# Shaping a minibinder against a deazaflavin-dependent oxidoreductase

The target, a nitroreductase-family deazaflavin-dependent oxidoreductase from Actinomycetes: MTQPDDYVPSLFPSVRDQVALYEATDGREGGTLEGRPVVILTHRGARSGKLRKTPVMRIELGPGYLVVASYGGAPNHPSWYHNLIANPLVLVRDGDTLRSMVAREAAGPEKAALWETADAAWPHFPEYRASTTREIPLLVLEPPG

The starting design, a 66-residue minibinder: QKSFKEIFLENLFPKYKDHIVAFLEKYGRPPPQMQDADDLKNYLGGMSDKAFNAFYAKLMEFIKKQ

A model of the two together, with the target as the first chain:
């Protein structure tokens, strides 16, 4: 990447403003979504190549994070899922910490076990699974190297 | 033969984009995780024709109140 000024905020003012507030306050404000803590995921658009920032639910998994592409049970995957598949090197802002992570998609028995972790963190995930025919992706964010 | 959804997305989407954003900001279910206009078009295109027609009716009602 050679264009550090290519951040494009969300089309949605509520999301843009939450990201800005989170970053300005190290997560002390703008730090929740539906009452649950979030982290700010910085990722690169799969088609545009532009830099994006998205609040996602904060779910710790060892030295990294579990991120759930549930999109509230919507029929399509969220765009950040596609971005992470295409460009797996991301930044995670968690409060005042900013770390590089590498995304990978969980599958098979690992995915089944990770759903237990996800459901413990947000009890509406089973409801989201039931409301869609889409297989909801689970991604693991791991420290590089 | 193109559906109303297809005609809307091909021809009318730019006219209504800001209204759609305002509508979803007010009634946002699920919370919008879309990044740009192409993401929004893809989201709407993923609806069935029946769901899109219902969405369109609600959108027009919302616009009328503005």
């Amino acid at each position: 990447m050679t264009q550090p000024d290519d951040y494009v905020p969300s089309l949605f003012p509520s999301v843009r403003d939450q990201v800005a507030l989170y970053e300005a306050t190290d997560g002390r404000e703008g730090g929740t979504l539906e009452g649950r803590p979030v982290v700010i995921l910085t990722h690169r658009g799969a088609r545009s190549g532009k830099l994006r920032k998205t609040p996602v639910m904060r779910i710790e998994l060892g030295p990294g994070y579990l991120v759930v592409a549930s999109y509230g049970g919507a029929p399509n995957h969220p765009s950040w899922y596609h971005n992470l598949i295409a460009n797996p090197l991301v930044l995670v802002r968690d409060g005042d910490t900013l770390r590089s992570m590498v995304a990978r998609e969980a599958a098979g028995p690992e995915k089944a076990a990770l759903w237990e972790t996800a459901d413990a963190a947000w009890p509406h995930f089973p409801e989201y699974r039931a409301s869609t025919t889409r297989e909801i992706p689970l991604l693991v964010l791991e420290p590089p190297g | 033969q193109k559906s109303f959804k297809e005609i809307f997305l091909e021809n009318l989407f730019p006219k209504y984009k800001d209204h759609i954003v305002a509508f979803l900001e007010k009634y946002g279910r699920p919370p919008p995780q879309m990044q740009d206009a192409d993401d929004l078009k893809n989201y709407l295109g993923g609806m069935s024709d029946k769901a899109f027609n219902a969405f369109y009716a609600k959108l027009m009602e919302f616009i009328k109140k503005q």

The site combines hydrophobic loop residues with polar neighbours. On the binder's first helix, Val21 rests against target Leu11 and Phe12, Leu24 against Phe12, and Glu25 hydrogen-bonds to Ser14. The following binder loop reaches target Tyr71, Trp80, Thr54 and Arg52, and the second helix meets target Tyr71, Ala74, Asn76 and Ser79.

All structures and mutation effects here are computational predictions, not measurements. Each candidate is built from and compared with the working design, the best so far.

## Pro30Tyr + Asn42Glu

This candidate scores level with the starting design, which is retained. In the binder loop, Pro30 has no steady partner, whereas tyrosine reaches target Phe12. On the second helix, Glu42 keeps the backbone hydrogen bond to target Asn76 and adds packing there. Extra contact need not bring a gain.

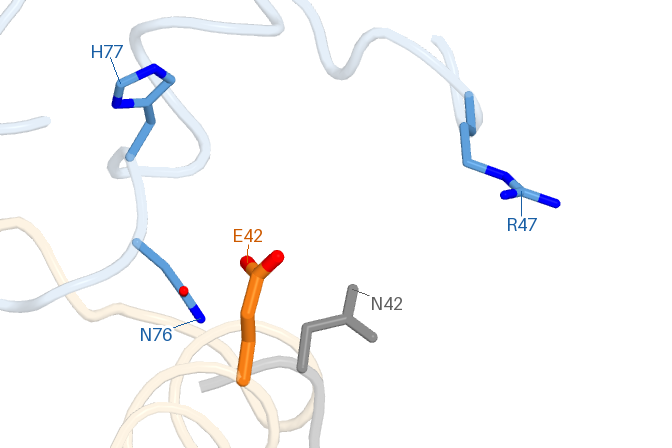
Asn42Glu near target Arg47, Asn76 and His77, with the old side chain gray, the new one orange and target residues blue. In every panel, a dashed line is a polar contact in that particular model; the text follows the consensus of the predictions, so the two can differ.

## Glu25His + Pro30Trp

Predicted affinity decreases sharply, and the binder cannot be placed reliably. Binder Glu25 hydrogen-bonds to both the backbone and side chain of target Ser14, which histidine may be unable to match. The bulky tryptophan in the loop could also contribute.

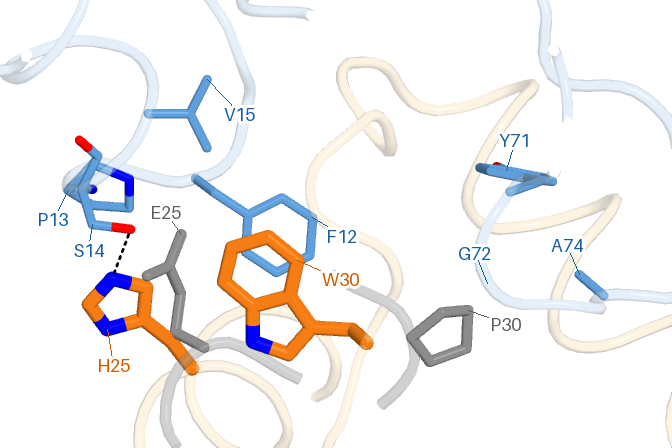
Glu25His + Pro30Trp with target Phe12, Ser14 and Tyr71.

## Glu25Val + Pro30Phe + Met34Val

The candidate scores far below the working design and has no dependable pose. Valine's side chain cannot hydrogen-bond to target Ser14, and in the loop it lacks the reach of Met34, which touches target Phe12 and Tyr71. Neither effect can be separated from that of the new ring at binder position 30.

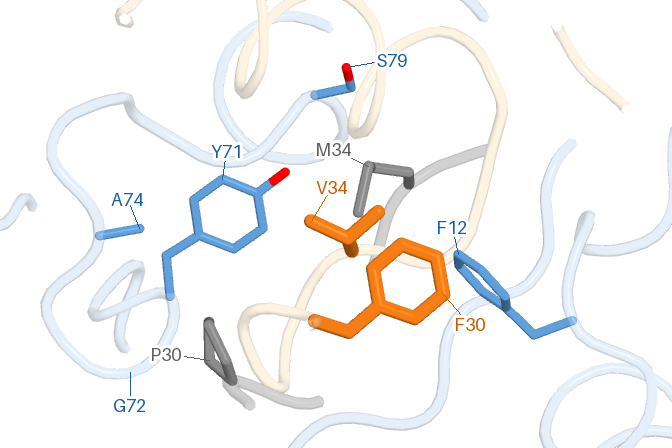
Met34Val + Pro30Phe with target Phe12, Tyr71 and Gly72.

## Val21Trp + Pro32Leu

These mutations are expected to hurt badly, leaving the binding geometry uncertain. Binder Val21 fits against target Leu11 and Phe12, where tryptophan may be too large. Binder Pro32 only grazes target Val15, but its ring could help shape the loop.

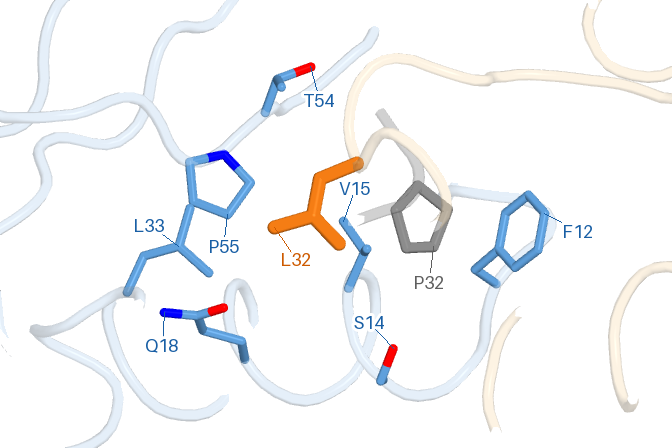
Pro32Leu, overlaid on the earlier pose, with target Val15, Leu33 and Pro55.

## Asp36Leu + Asp39Thr

The pair is predicted to destabilize the complex severely, and no trustworthy arrangement emerges. Loop residue Asp36 forms a salt bridge with target Arg52, which leucine cannot do. On the second helix, Asp39 hydrogen-bonds to target Ser79. Removing both carboxylates plausibly loosens these polar anchors.

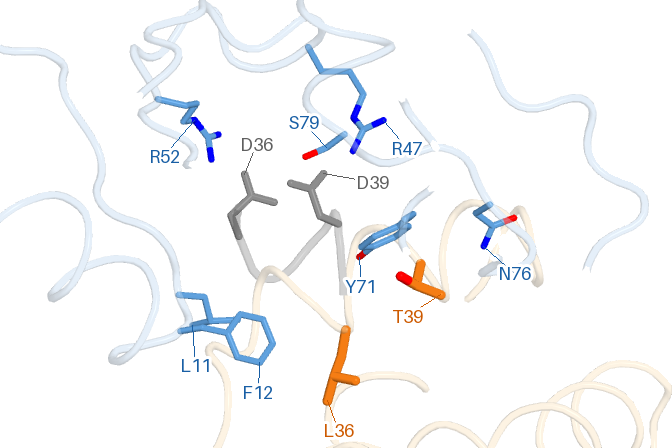
Asp36Leu + Asp39Thr, overlaid on the earlier pose, with target Arg52 and Ser79.

## Leu24Phe + Met34Arg + Asp38His

Predicted affinity falls steeply, with the new contacts unresolved. Binder Leu24 and Met34 both lie against target Phe12, so one mutation adds bulk and another adds charge at an aromatic surface. Either seems a likelier cause than the change at Asp38, which has no steady target partner.

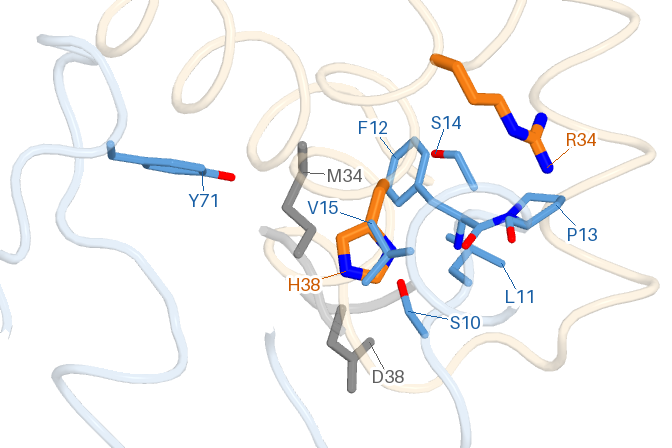
Met34Arg + Asp38His, overlaid on the earlier pose, with target Leu11, Phe12 and Tyr71.

## Gln33Met + Gln35Gly + Asn42Asp

This candidate scores below the working design. Binder Met33 still touches target Tyr71 but loses glutamine's packing and hydrogen bond with Trp80. Gly35 preserves the backbone pairing with target Leu11 but drops the bond to Thr54. Asp42 exchanges a backbone bond to target Asn76 for a salt bridge with Arg47, apparently too little compensation.

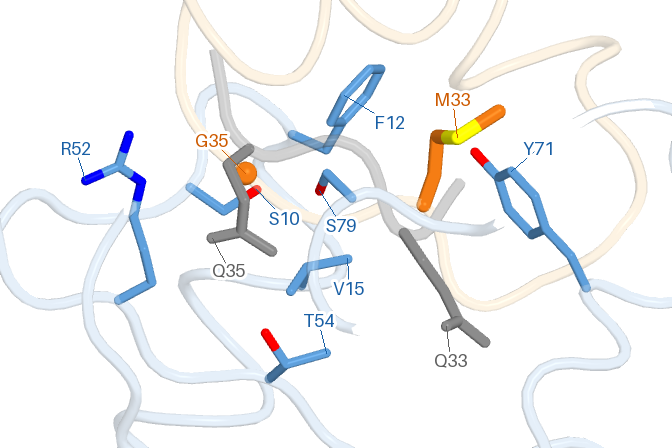
Gln33Met + Gln35Gly with target Arg52, Thr54 and Tyr71.

## Glu25Asp + Pro30Asp + Pro31Ile

Predicted affinity increases, and this becomes the working design. The shorter Asp25 keeps both hydrogen bonds to target Ser14. In the loop, Asp30 gains contact with target Tyr71, while Ile31 covers target Phe12 and Val15, where Pro31 merely brushed Tyr71. Binder Pro32 also settles onto Val15. Better hydrophobic coverage is a reasonable explanation, though the three mutations share the credit.

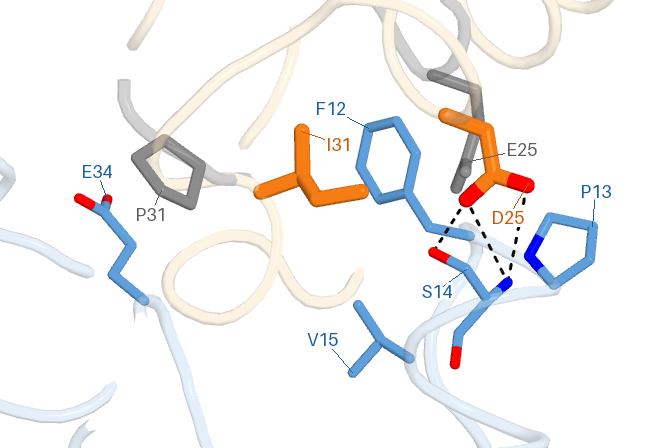
Glu25Asp + Pro31Ile with target Phe12, Ser14 and Val15.

## Leu24Ile + Pro32Asp + Asp39Ser

The combination is expected to hurt considerably. Binder Pro32 now sits against target Val15, Leu33 and Pro55, and aspartate gives up that packing, probably because a charge suits this nonpolar patch poorly. Ser39 loses the hydrogen bond to target Ser79, and binder Gln33 loses its bond to Trp80. Ile24 gains packing on target Phe12 without rescuing the candidate.

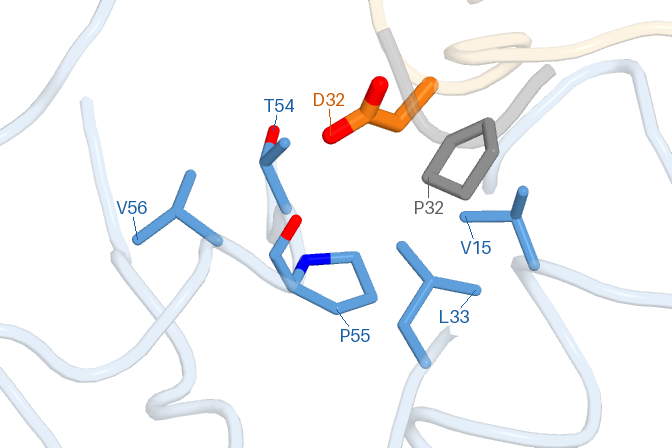
Pro32Asp with target Val15, Leu33, Pro55 and Val56.

## Asp30Glu + Tyr43Arg

These mutations are predicted to stabilize the complex, and both enter the working design. On the second helix, Arg43 keeps tyrosine's contact with target Tyr71, hydrogen-bonds to its backbone and reaches Ala74. The longer Glu30 extends its packing from target Tyr71 to Gly72, although it approaches the similarly charged target Glu34. The added contacts seem to outweigh any repulsion.

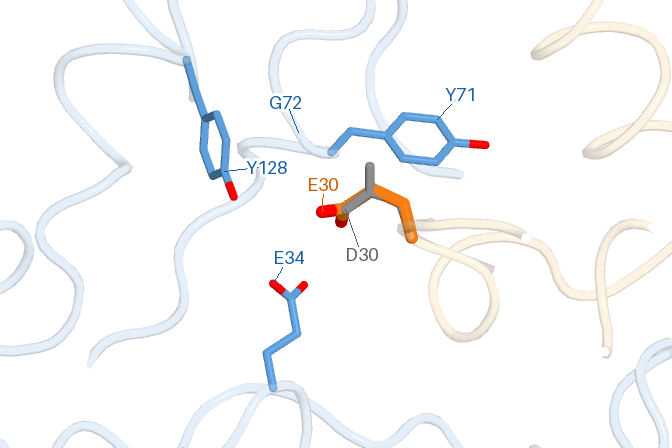
Asp30Glu with target Glu34, Tyr71 and Gly72.

## Val21Phe + Arg29Lys + Ala37Trp

The candidate scores far below the working design, with no reliable placement. Phenylalanine may crowd target Leu11 and Phe12, where valine fits. Binder Ala37 also lies near Leu11, so tryptophan could clash there. Loop residue Arg29 has only marginal contacts to lose, with target Glu34 and Tyr128.

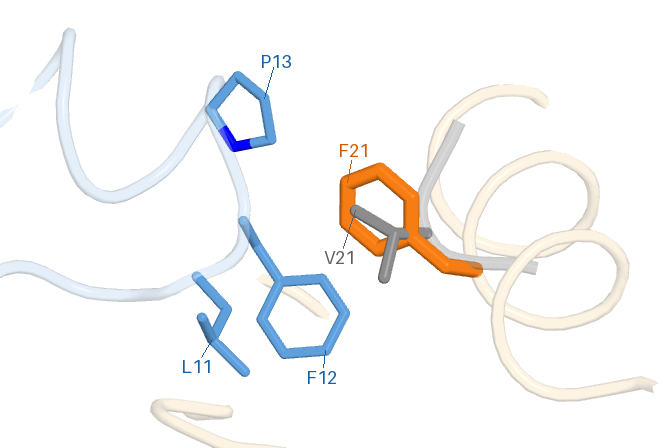
Val21Phe with target Leu11, Phe12 and Pro13.

## Asp25Asn + Ala37Ser

Predicted affinity decreases. Binder Asn25 retains both hydrogen bonds to target Ser14 but loses packing on Phe12, and binder Arg43 loses its bond to the Tyr71 backbone. Ser37, like alanine, only skims target Leu11. A charged acceptor may suit Ser14, at the start of a helix, better than a neutral amide.

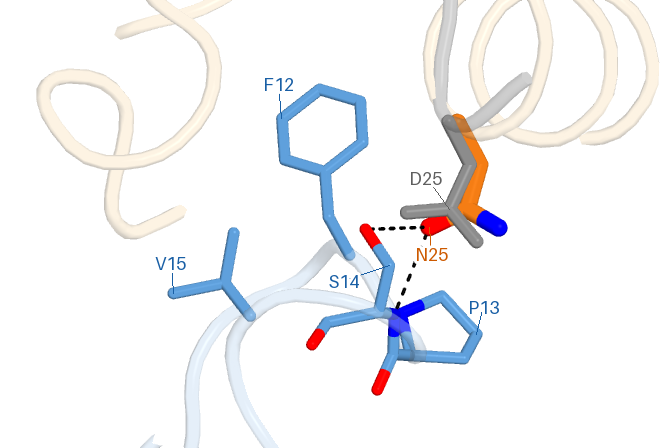
Asp25Asn with target Phe12, Pro13 and Ser14.

## Pro32Tyr + Gly46Val

Predicted affinity is essentially unchanged, so the working design stands. Tyr32 keeps proline's hydrophobic partners and hydrogen-bonds to target Gln18. On the second helix, Val46 turns a glancing contact into packing on target Pro75 and Asn76. These gains may be offset as binder Glu30 leaves target Gly72 and Arg43 loses its bond to Tyr71.

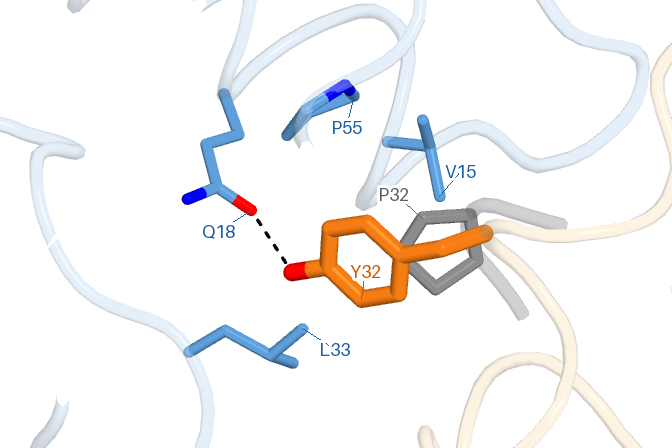
Pro32Tyr with target Val15, Gln18, Leu33 and Pro55.

## Arg29Tyr + Glu30Ile

This pair is predicted to destabilize the complex greatly. Tyr29 finds no steady partner, and Ile30 lies on target Phe12 instead of Tyr71 and Gly72. Binder Ile31 shifts from Phe12 and Val15 to Tyr71, while Asp25 also leaves Phe12. The loop appears to rearrange at the expense of its existing packing.

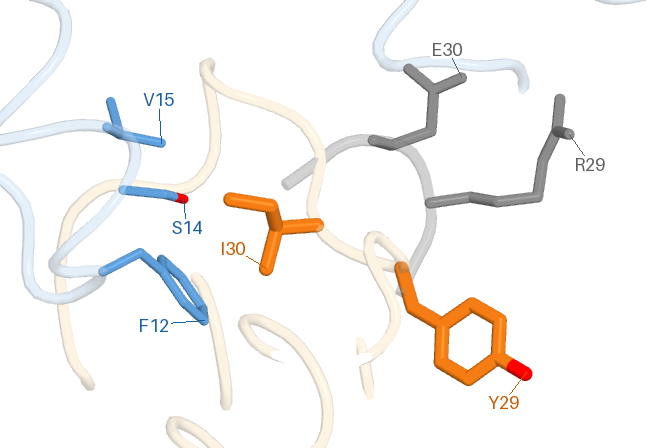
Arg29Tyr + Glu30Ile, with the old binder overlaid on the new pose, near target Phe12, Ser14 and Val15.

## Asp25Lys + Gln35Arg

A large decrease in predicted affinity follows, and the pose becomes uncertain. Lysine reverses the charge facing target Ser14. Binder Gln35 hydrogen-bonds to target Thr54 and lies against Arg52, so arginine there could meet electrostatic repulsion.

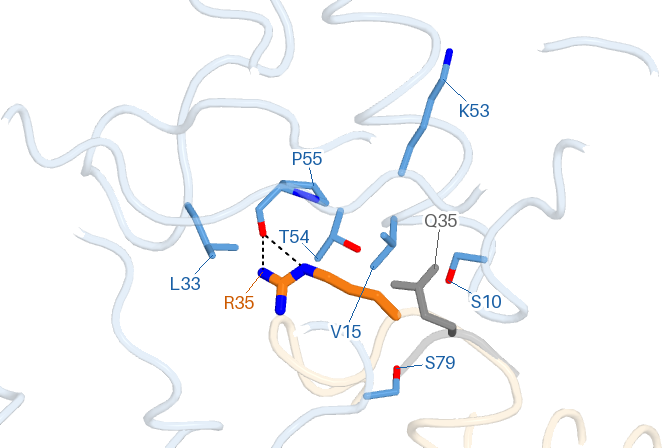
Gln35Arg with target Lys53, Thr54 and Pro55.

## Glu30Val + Pro32Phe

The candidate scores below the working design. Binder Phe32 touches the same target residues as proline: Val15, Leu33 and Pro55. Val30 removes the like-charge pairing with target Glu34 but scarcely reaches Tyr71 and Gly72. That lost packing may explain the result, although losing proline's rigidity could matter too.

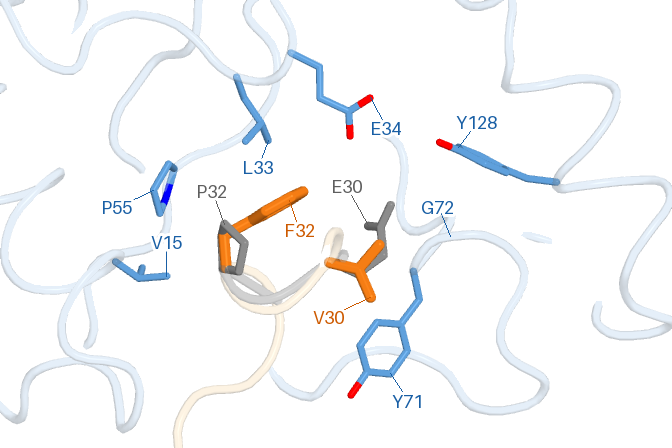
Glu30Val + Pro32Phe with target Val15, Leu33, Pro55 and Tyr71.

## Asp25Thr + Asp36Lys + Gly46Tyr

These mutations are expected to hurt severely, and their contacts cannot be read with confidence. Thr25 removes the carboxylate facing target Ser14, while Lys36 replaces the salt-bridge partner of target Arg52 with a positive charge. Tyr46 adds bulk near target Pro75. Any of these could contribute.

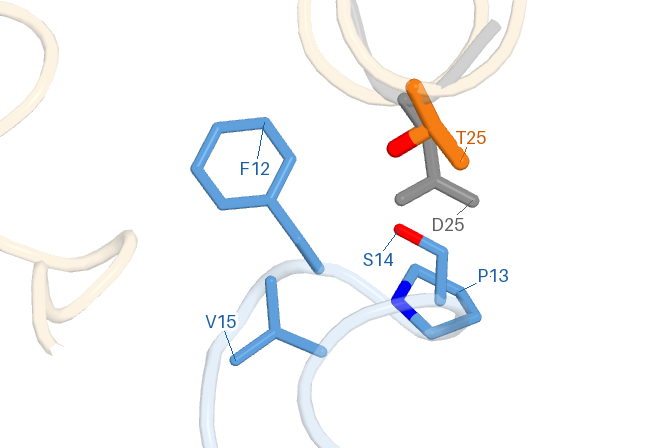
Asp25Thr, overlaid on the earlier pose, with target Phe12, Pro13 and Ser14.

## Glu30Trp + Gln35Leu + Gly46Ile

Predicted affinity drops far below that of the working design, without a credible bound arrangement. Leucine cannot reproduce the side-chain hydrogen bond from binder Gln35 to target Thr54, and tryptophan may not fit where Glu30 meets target Tyr71 and Gly72. The role of Ile46 is unresolved.

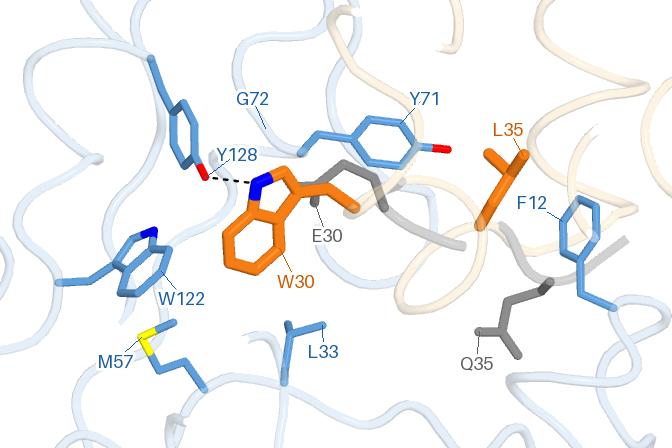
Glu30Trp + Gln35Leu with target Phe12, Tyr71 and Gly72.

## The resulting design

The best design carries Glu25Asp + Pro30Glu + Pro31Ile + Tyr43Arg. It scores far above the start, with a confidently predicted interface.

Its sequence: QKSFKEIFLENLFPKYKDHIVAFLDKYGREIPQMQDADDLKNRLGGMSDKAFNAFYAKLMEFIKKQ

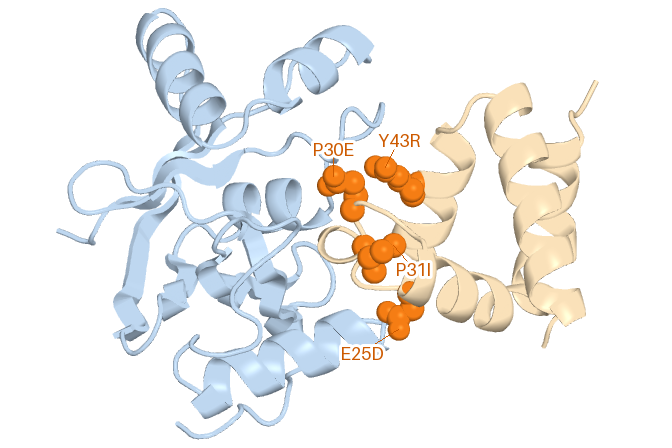
The final complex, with the target pale blue, the binder pale orange and side chains that differ from the start as orange spheres.

## What this target wants from a binder

The predictions favor moderately sized hydrophobic side chains at binder positions 21, 24, 31 and 34, gathered around target Phe12. Position 32 should cover target Val15, Leu33 and Pro55; proline does so, and tyrosine appears tolerable. Around target Tyr71, the preferred combination is long and polar, Glu30 with Arg43.

They also favor keeping the polar anchors: a carboxylate at binder position 25 for target Ser14, Gln33 for Trp80, Gln35 for Thr54 and the Leu11 backbone, Asp36 for Arg52, and Asp39 for Ser79.

They argue against aromatic bulk at binder position 21, aspartate at 32, arginine at 34, positive charge at 25, 35 or 36, and hydrophobic replacements for Glu30. Because every candidate combines mutations, each of these single-position preferences remains an inference.